The target was the thioesterase putative domain-containing protein from Xanthomonas.

Target sequence: MMPAFAVFQSLPMTSSCTLASALQSLQQQFIAMPPVLAMGIAVDGLHDGALRLRAPLQANVNDKANAFGGSLASLMTLASWGWLTLQLQLAGHHADVYVADSQLCYVAPVYEDLVANAEPSELGGWEAFLATFRQRGKARIGMRAQIALGSGAAAATLSGRFVAFPKR

Starting binder sequence: REYRFPFKDIESLRAQMRLFESSMANILRQIRESGGPSAEYREALEFYRKVLRAFERQLRELEAR

Predicted structure:
């Protein structure tokens, strides 16, 4: 959930912290990282508070004509990373975000373009994270992500912890 | 800055371009619905036009071979 208050919306949008600039920055970061660029990731915006990333199956196939498991894991990790990066930018912070650990579950093969959705694991997790980050200069948050099929089923899931530090 | 995409063939480049266009539409809608200033929408549109022009340039290069 983005912390957007009416007071902030009444101010002239002269900073790089607008939704448009934050989503653009995220897309540019995916373009700037060579192995990530190879995946062909398109930032698809926020959907019910979750960040959605898409990637073409053709750029992420294995030797069996379905999605490479490493691409599924990477896309879910990048969606979780991207959610946190986006929200920090919207909150006025420049931070370095890292995955600390994650657990992955592969449920079904994927024969379609890849769609990953990511959000905090716990209700209130973002608010607690932001308070700690502002107070202590670093914080951790639990994230969950899934690979969504056109049927509505999840083909893979991720649960992980992510850490943020301020950029110098 | 000029974007370059590491695609070997026309079909791969078109597949990524189609996905990018679809996601662009979703993002532009979300920006408009957010109620922000029209300059925010125009900035986003300028960014996506730049990326799409890079895709189109690379397509022409491959088609010319």
């Amino acid at each position: 959930m983005m912390p957007a208050f009416a007071v902030f919306q009444s101010l002239p949008m002269t900073s790089s912290c607008t939704l448009a600039s934050a989503l653009q920055s995220l897309q540019q970061q995916f373009i700037a990282m060579p192995p990530v660029l190879a995946m062909g990731i398109a930032v698809d915006g926020l959907h019910d508070g979750a960040l959605r990333l898409r990637a073409p199956l053709q750029a992420n196939v294995n030797d069996k004509a379905n999605a490479f498991g490493g691409s599924l894991a990477s896309l879910m990790t990048l969606a979780s990373w991207g959610w946190l990066t986006l929200q920090l930018q919207l909150a006025g912070h420049h931070a370095d975000v890292y995955v600390a650990d994650s657990q992955l579950c592969y449920v079904a093969p994927v024969y379609e373009d890849l769609v990953a959705n990511a959000e905090p694991s716990e209700l209130g997790g973002w608010e607690a994270f932001l308070a700690t980050f502002r107070q202590r200069g670093k914080a951790r948050i639990g994230m969950r992500a899934q690979i969504a099929l056109g049927s509505g089923a999840a083909a893979a899931t991720l649960s992980g912890r992510f850490v943020a530090f301020p950029k110098r | 800055r000029e974007y370059r995409f590491p695609f070997k063939d026309i079909e791969s480049l078109r597949a990524q371009m189609r996905l990018f266009e679809s996601s662009m539409a979703n993002i532009l809608r979300q920006i408009r619905e957010s109620g922000g200033p029209s300059a925010e929408y125009r900035e986003a549109l300028e960014f996506y036009r730049k990326v799409l022009r890079a895709f189109e340039r690379q397509l022409r290069e491959l088609e010319a071979r």

All structures and binding effects described here were predicted by computation and are not experimental findings.

Step 1 introduced F7Y into the starting design, in the binder's N-terminal loop, where Phe7 had no consistent contact with the target. The predicted effect was favorable for binding, and the variant became the running best. Tyr7 hydrogen-bonded to the backbone of target Gly40, suggesting that the added hydroxyl anchored a previously unengaged ring. Binder Gln16 also gained contact with target Pro56, and binder Ser34 with target Leu19, while binder Glu40 let go of target Ala20.

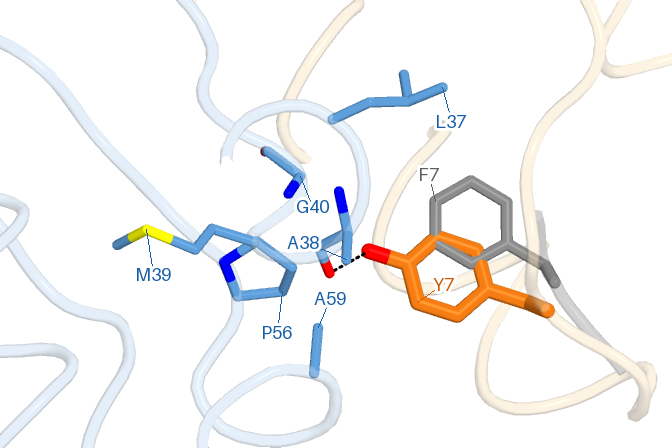
F7Y is shown near target Leu37, Ala38, Gly40 and Ala59, with the old side chain in gray, the new one in orange and target residues in blue. These views use one predicted model apiece and draw its polar contacts as dashes; the text counts only contacts that most of the models share.

Step 2 made I31L in the binder's first helix, where Ile31 rested against target Ala20. For the I31L variant, predicted binding deteriorated sharply, and the mutation was dropped. Leu31 still touched Ala20, but binder Gln30, Ser34 and Glu40 lost contacts with target Gly45, Leu19 and Thr18, respectively. Leucine is the same size as isoleucine but branches farther from the backbone, and that difference in shape may have unsettled the neighboring residues.

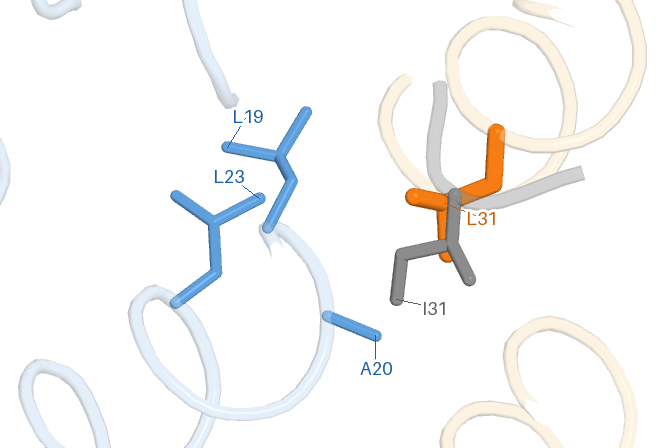
I31L is shown with target Leu19, Ala20 and Leu23.

Step 3 combined L19Y/I27M, both in the first helix. Binder Leu19 had lain against target Arg54, Ala55, Pro56 and Asp113, and binder Ile27 against target Leu23, Val43 and Asp44. The variant showed a large loss in predicted affinity and was set aside. No reliable binding arrangement emerged, so new contacts could not be assigned. A bulky ring or a longer, flexible chain might have disrupted a close fit, but their effects could not be separated.

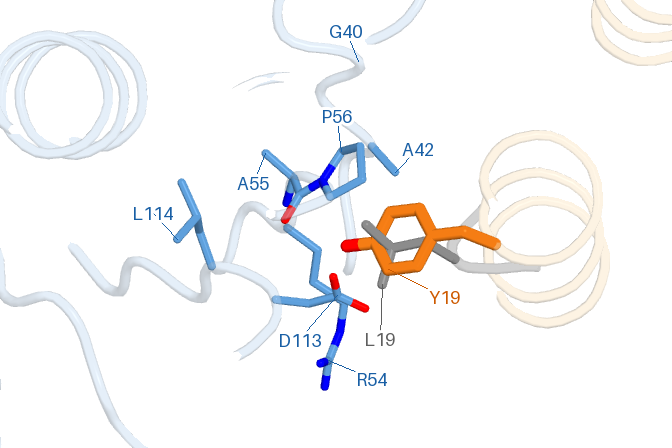
L19Y is shown with target Arg54, Ala55, Pro56 and Asp113.

Step 4 paired Y7F/S23A. Binder Tyr7 had bonded to the backbone of target Gly40, and Ser23, in the first helix, had both touched and hydrogen-bonded to target Asp44. The pair made for a much worse binder in the prediction and was not kept. Phe7 found no stable partner, and Ala23 only grazed target Ala42, Val43 and Asp44. The bond from binder Ser22 to target Arg54 also disappeared. Removing two bonding hydroxyls was the likely cause, although this step could not apportion the loss.

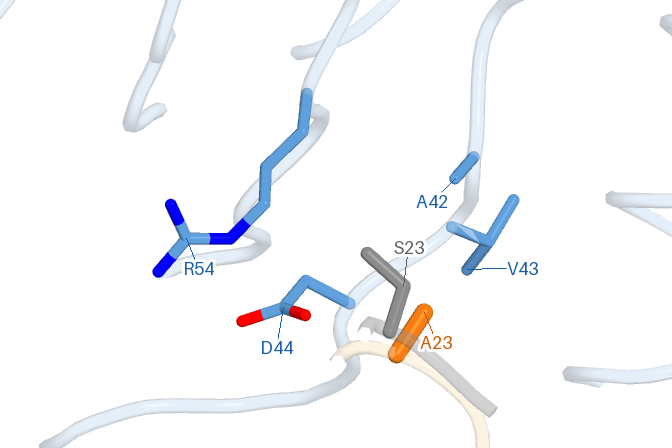
S23A is shown with target Ala42, Val43, Asp44 and Arg54.

Step 5 made N26K in the first helix, where Asn26 supplied another hydrogen bond to target Asp44 and lay against it. With this mutation, the computed affinity fell steeply, and Asn26 was retained. Lys26 formed a salt bridge with Asp44, but packing was lost between binder Gln30 and target Leu46 and between binder Ser34 and target Leu19. Complementary charge was apparently not enough, perhaps because a long, mobile lysine held the helix less precisely than a short amide.

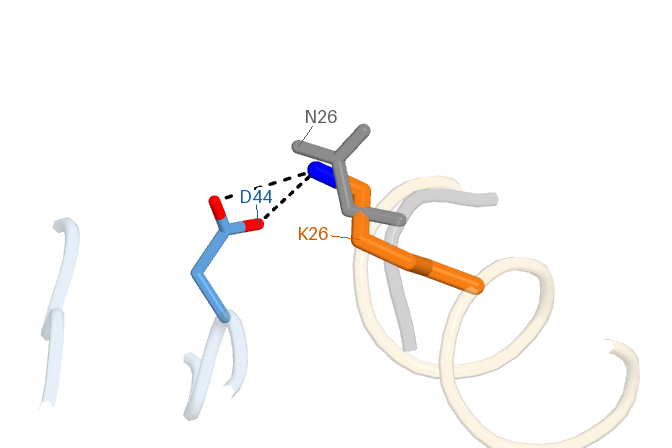
N26K is shown with target Asp44.

Step 6 tested S23K, replacing the binder serine that bonded to target Asp44. The modelled effect was strongly unfavorable for binding, leaving the running best unchanged. Lys23 hydrogen-bonded to the backbone of target Val43 and Asp44, and the binder shifted. Its Pro6 moved from target Leu37 to Gly40 and Ala59, and its Gln16 lost target Gly40 and Pro56. The site seemed too confined to accept lysine without displacing the binder.

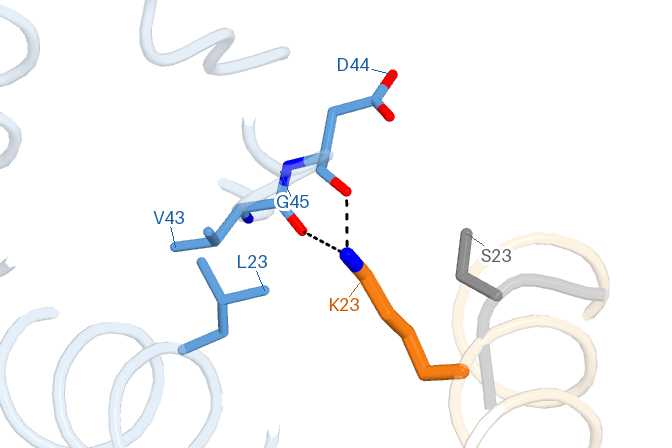
S23K is shown with target Leu23, Val43, Asp44 and Gly45, with the old binder superimposed on the new pose.

Step 7 combined Q16F/S23A in the first helix, where Gln16 had touched target Gly40 and Pro56 and Ser23 had bonded to target Asp44. For this variant, predicted binding weakened, and neither mutation was carried forward. The binder adopted a different pose, with Phe16 against target Met33 and Trp81 and Ala23 only just reaching target Thr77 and Val99. The new ring may have preferred another hydrophobic patch, but the loss of the serine bond could also have contributed.

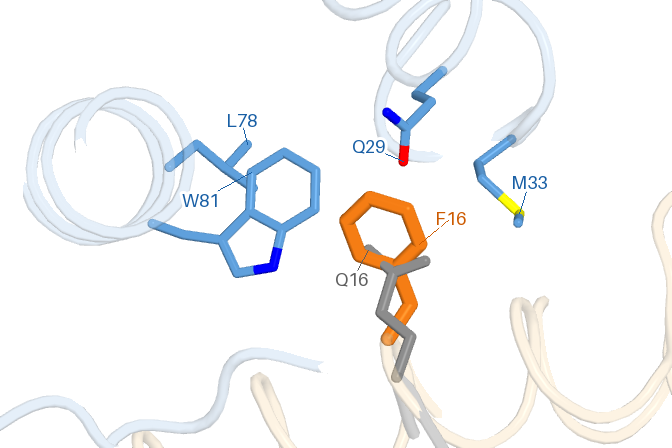
Q16F is shown with target Gln29, Met33, Leu78 and Trp81, with the old binder superimposed on the new pose.

Step 8 introduced E43H/F47N in the binder's second helix. Glu43 had only brushed target Gln24, whereas Phe47 had covered target Gln24, Gln27, Gln28 and Ile31. The variant showed a large loss in computed affinity and was discarded. His43 remained marginal, and Asn47 exchanged the ring's broad packing for a hydrogen bond to Gln24. Binder Gln16, Gln30 and Ser34 also lost contacts. Losing the aromatic surface was a plausible cause, though a contribution from His43 could not be excluded.

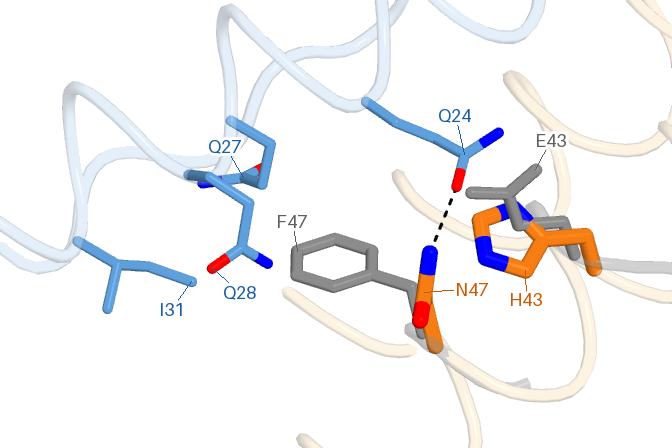
E43H/F47N is shown with target Gln24, Gln27, Gln28 and Ile31.

Step 9 made S23A alone, removing the binder hydroxyl that bonded to target Asp44. Against the target, this was predicted to make a much worse binder, and the serine stayed. Ala23 made only faint contact with target Ala42, Val43 and Asp44. Binder Ser22 lost its bond to target Arg54, and binder Gln30 and Ser34 lost packing. Since alanine is small and suits helices, the result pointed to the missing hydrogen bond, which seemed to support contacts along the helix.

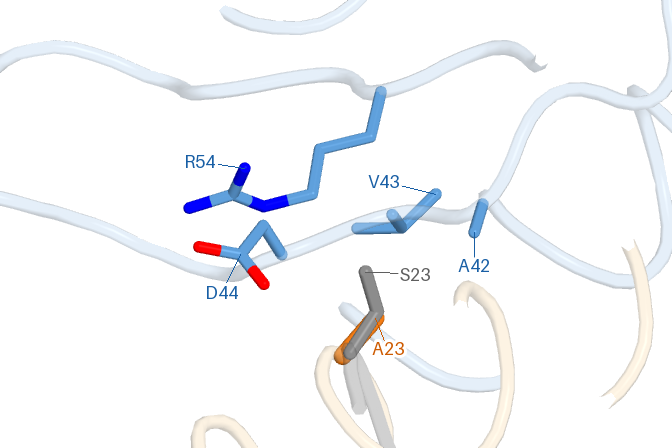
S23A is shown with target Ala42, Val43, Asp44 and Arg54.

Step 10 made S22D in the first helix, where Ser22 hydrogen-bonded to target Arg54. With aspartate there, predicted affinity dropped markedly, and the mutation was rejected. Asp22 formed no salt bridge, scarcely reaching target Arg54 or Asp44, and binder Gln16 lost target Pro56. A carboxylate might be expected to suit arginine, but the nearby Asp44 may have repelled it, so that a hydrogen bond was surrendered without replacement.

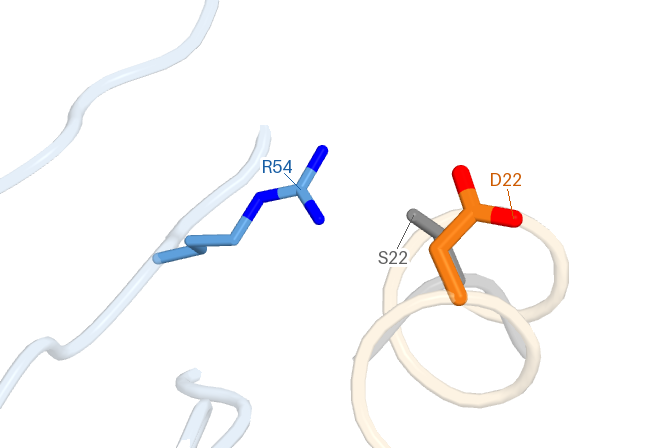
S22D is shown with target Arg54.

Step 11 paired S12T/E40D. Ser12, in the binder's first helix, had hardly touched target Gln58, while Glu40, in the second, had contacted and hydrogen-bonded to target Thr18. The computed effect was favorable for binding, and the double variant became the running best. Thr12 packed against target Gln58 and Ala59, Asp40 kept both interactions with Thr18, and binder Tyr7 gained contact with target Ala38. Threonine's extra methyl may have filled a gap, and the shorter acid may have bonded with less loss of flexibility, but neither was tested alone.

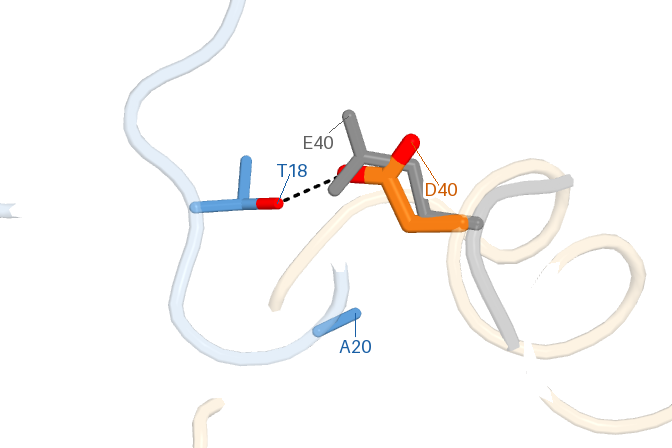
E40D is shown with target Thr18 and Ala20.

Step 12 made Q30L in the first helix, where Gln30 lay across target Gly45 and Leu46 and bonded to the Leu46 backbone. For the Q30L variant, modelled binding deteriorated severely, and glutamine was kept. Leu30 only skimmed target Leu23, Gly45 and Leu46, and binder Ser22, Ile27 and Ser34 each lost a contact. Despite the surrounding leucines, this strand edge appeared to need a polar partner for its backbone, which a hydrocarbon side chain could not supply.

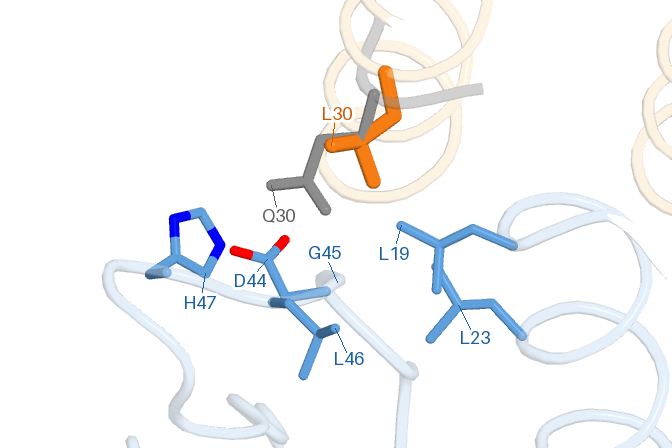
Q30L is shown with target Leu23, Gly45 and Leu46.

Step 13 combined L19T/S22E. Binder Leu19 had spanned target Arg54, Ala55, Pro56 and Asp113, and binder Ser22 had bonded to Arg54. The variant showed a loss in predicted affinity and was not adopted. Thr19 kept its other partners but no longer reached Asp113, while Glu22 made only glancing contact with target Asp44 and Arg54. Binder Ala15 gained contact with Pro56. As with aspartate earlier, an acid at position 22 failed to engage the arginine, although reduced packing at position 19 may also have mattered.

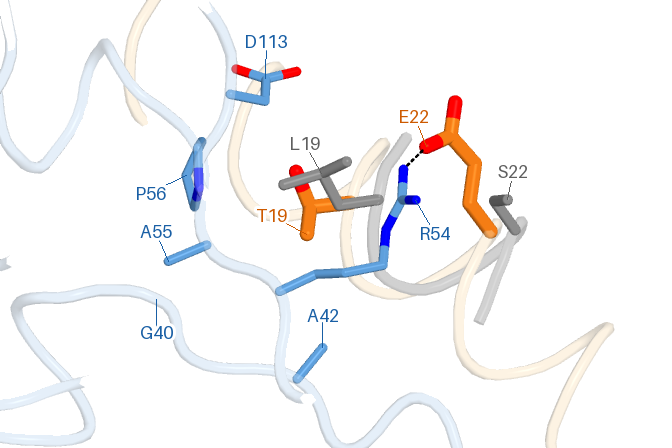
L19T/S22E is shown with target Arg54, Ala55, Pro56 and Asp113.

Step 14 applied S23A to the running best that now carried Thr12 and Asp40, with Ser23 still bonded to target Asp44. The mutation made for a far weaker predicted binder and was dropped. Ala23 again sat loosely over target Ala42, Val43 and Asp44, and binder Ser22 and Ser34 lost target Arg54 and Leu19, respectively. The mutations from step 11 evidently did not relieve the dependence on this hydroxyl.

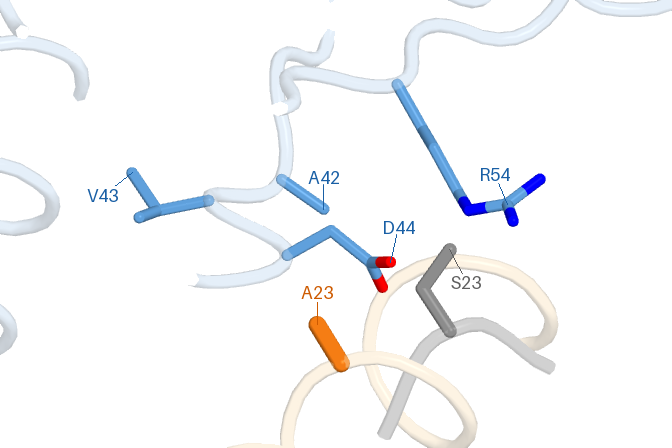
S23A is shown with target Ala42, Val43, Asp44 and Arg54.

Step 15 made Q16A in the first helix, where Gln16 lay against target Gly40 and Pro56. With this mutation, the computed affinity climbed, and the variant became the running best. Ala16 had only slight contact with Pro56. Binder Val51 gained packing against target Ile31, while binder Asp40 lost its packing against target Thr18 but kept the hydrogen bond. The contacts did not clearly explain the gain. Alanine may have stabilized the helix or let it settle more comfortably.

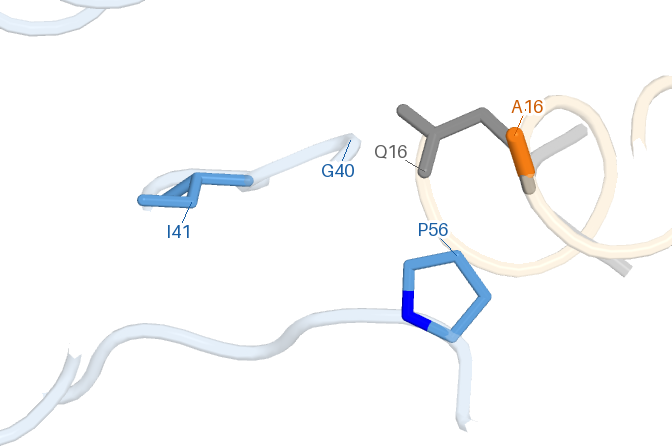
Q16A is shown with target Gly40, Ile41 and Pro56.

Step 16 introduced S23A alongside Ala16, once more replacing the binder serine bonded to target Asp44. The predicted effect was unfavorable for binding, though less so than in steps 9 and 14, and Ser23 was retained. Ala23 remained in weak contact, binder Ser22 lost its bond to target Arg54, and binder Val51 lost target Ile31. New packing of binder Phe20 on target Ile41 and Ala42, and of binder Asp40 on target Ala20, may have partly compensated.

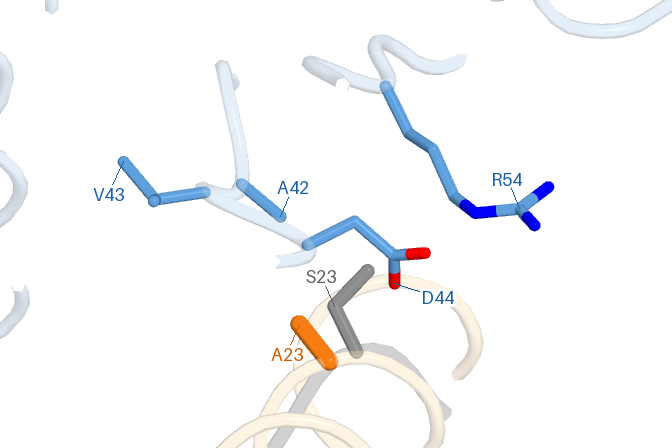
S23A is shown with target Ala42, Val43, Asp44 and Arg54.

Step 17 made F47S in the second helix, where Phe47 rested on target Gln24, Gln27 and Gln28. For the F47S variant, predicted binding worsened, and the running best stood. Ser47 touched only Gln24. Binder Tyr3 gained a hydrogen bond to Gln28 and binder Tyr48 packed on Gln27, apparently without making up the difference. In keeping with step 8, these glutamines seemed better covered by a broad ring than by a small polar group.

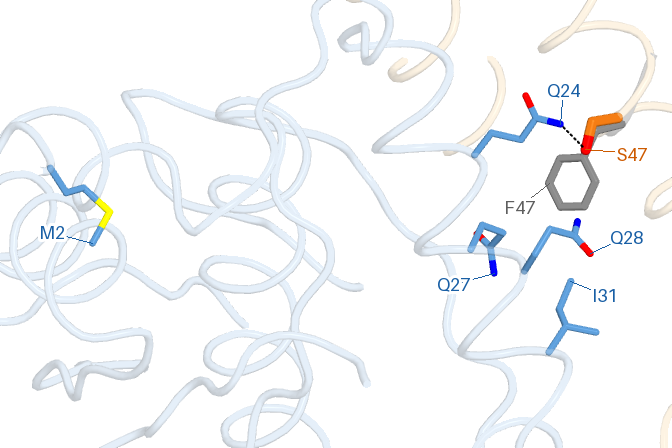
F47S is shown with target Gln24, Gln27, Gln28 and Ile31.

The overall best was the design from step 15, carrying F7Y/S12T/Q16A/E40D. It was predicted to bind far better than the starting design, with a confidently modelled interface.

Final binder sequence: REYRFPYKDIETLRAAMRLFESSMANILRQIRESGGPSADYREALEFYRKVLRAFERQLRELEAR

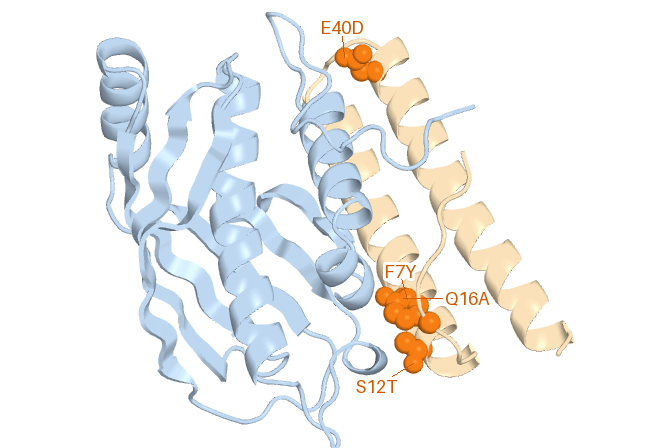
The whole final complex is shown with the target in pale blue, the binder in pale orange and the side chains that differ from the start as orange spheres.

For this target, the predictions favored neutral hydrogen-bonding side chains along the binder's first helix: Ser22 facing target Arg54, Ser23 and Asn26 facing target Asp44, and Gln30 facing the backbone of target Leu46. The Ser23 hydroxyl had the most repeated support. Hydrophobic packing came from binder Leu19 near target Pro56, Ile27 near target Leu23 and Val43, Ile31 on target Ala20, and Phe47 across the target's glutamine-rich helix, although positions 19 and 27 were varied only in combinations. The predictions also favored tyrosine at binder position 7, which in the final model bonded to the backbone of target Leu37, Ala38 and Gly40, and alanine at position 16. Thr12 near target Gln58 and Asp40 at target Thr18 were favored as a pair. The disfavored choices on the binder were lysine at 23 or 26 and acids at 22, despite the opposite charges nearby, along with alanine at 23, leucine at 30 or 31, and a small polar side chain at 47.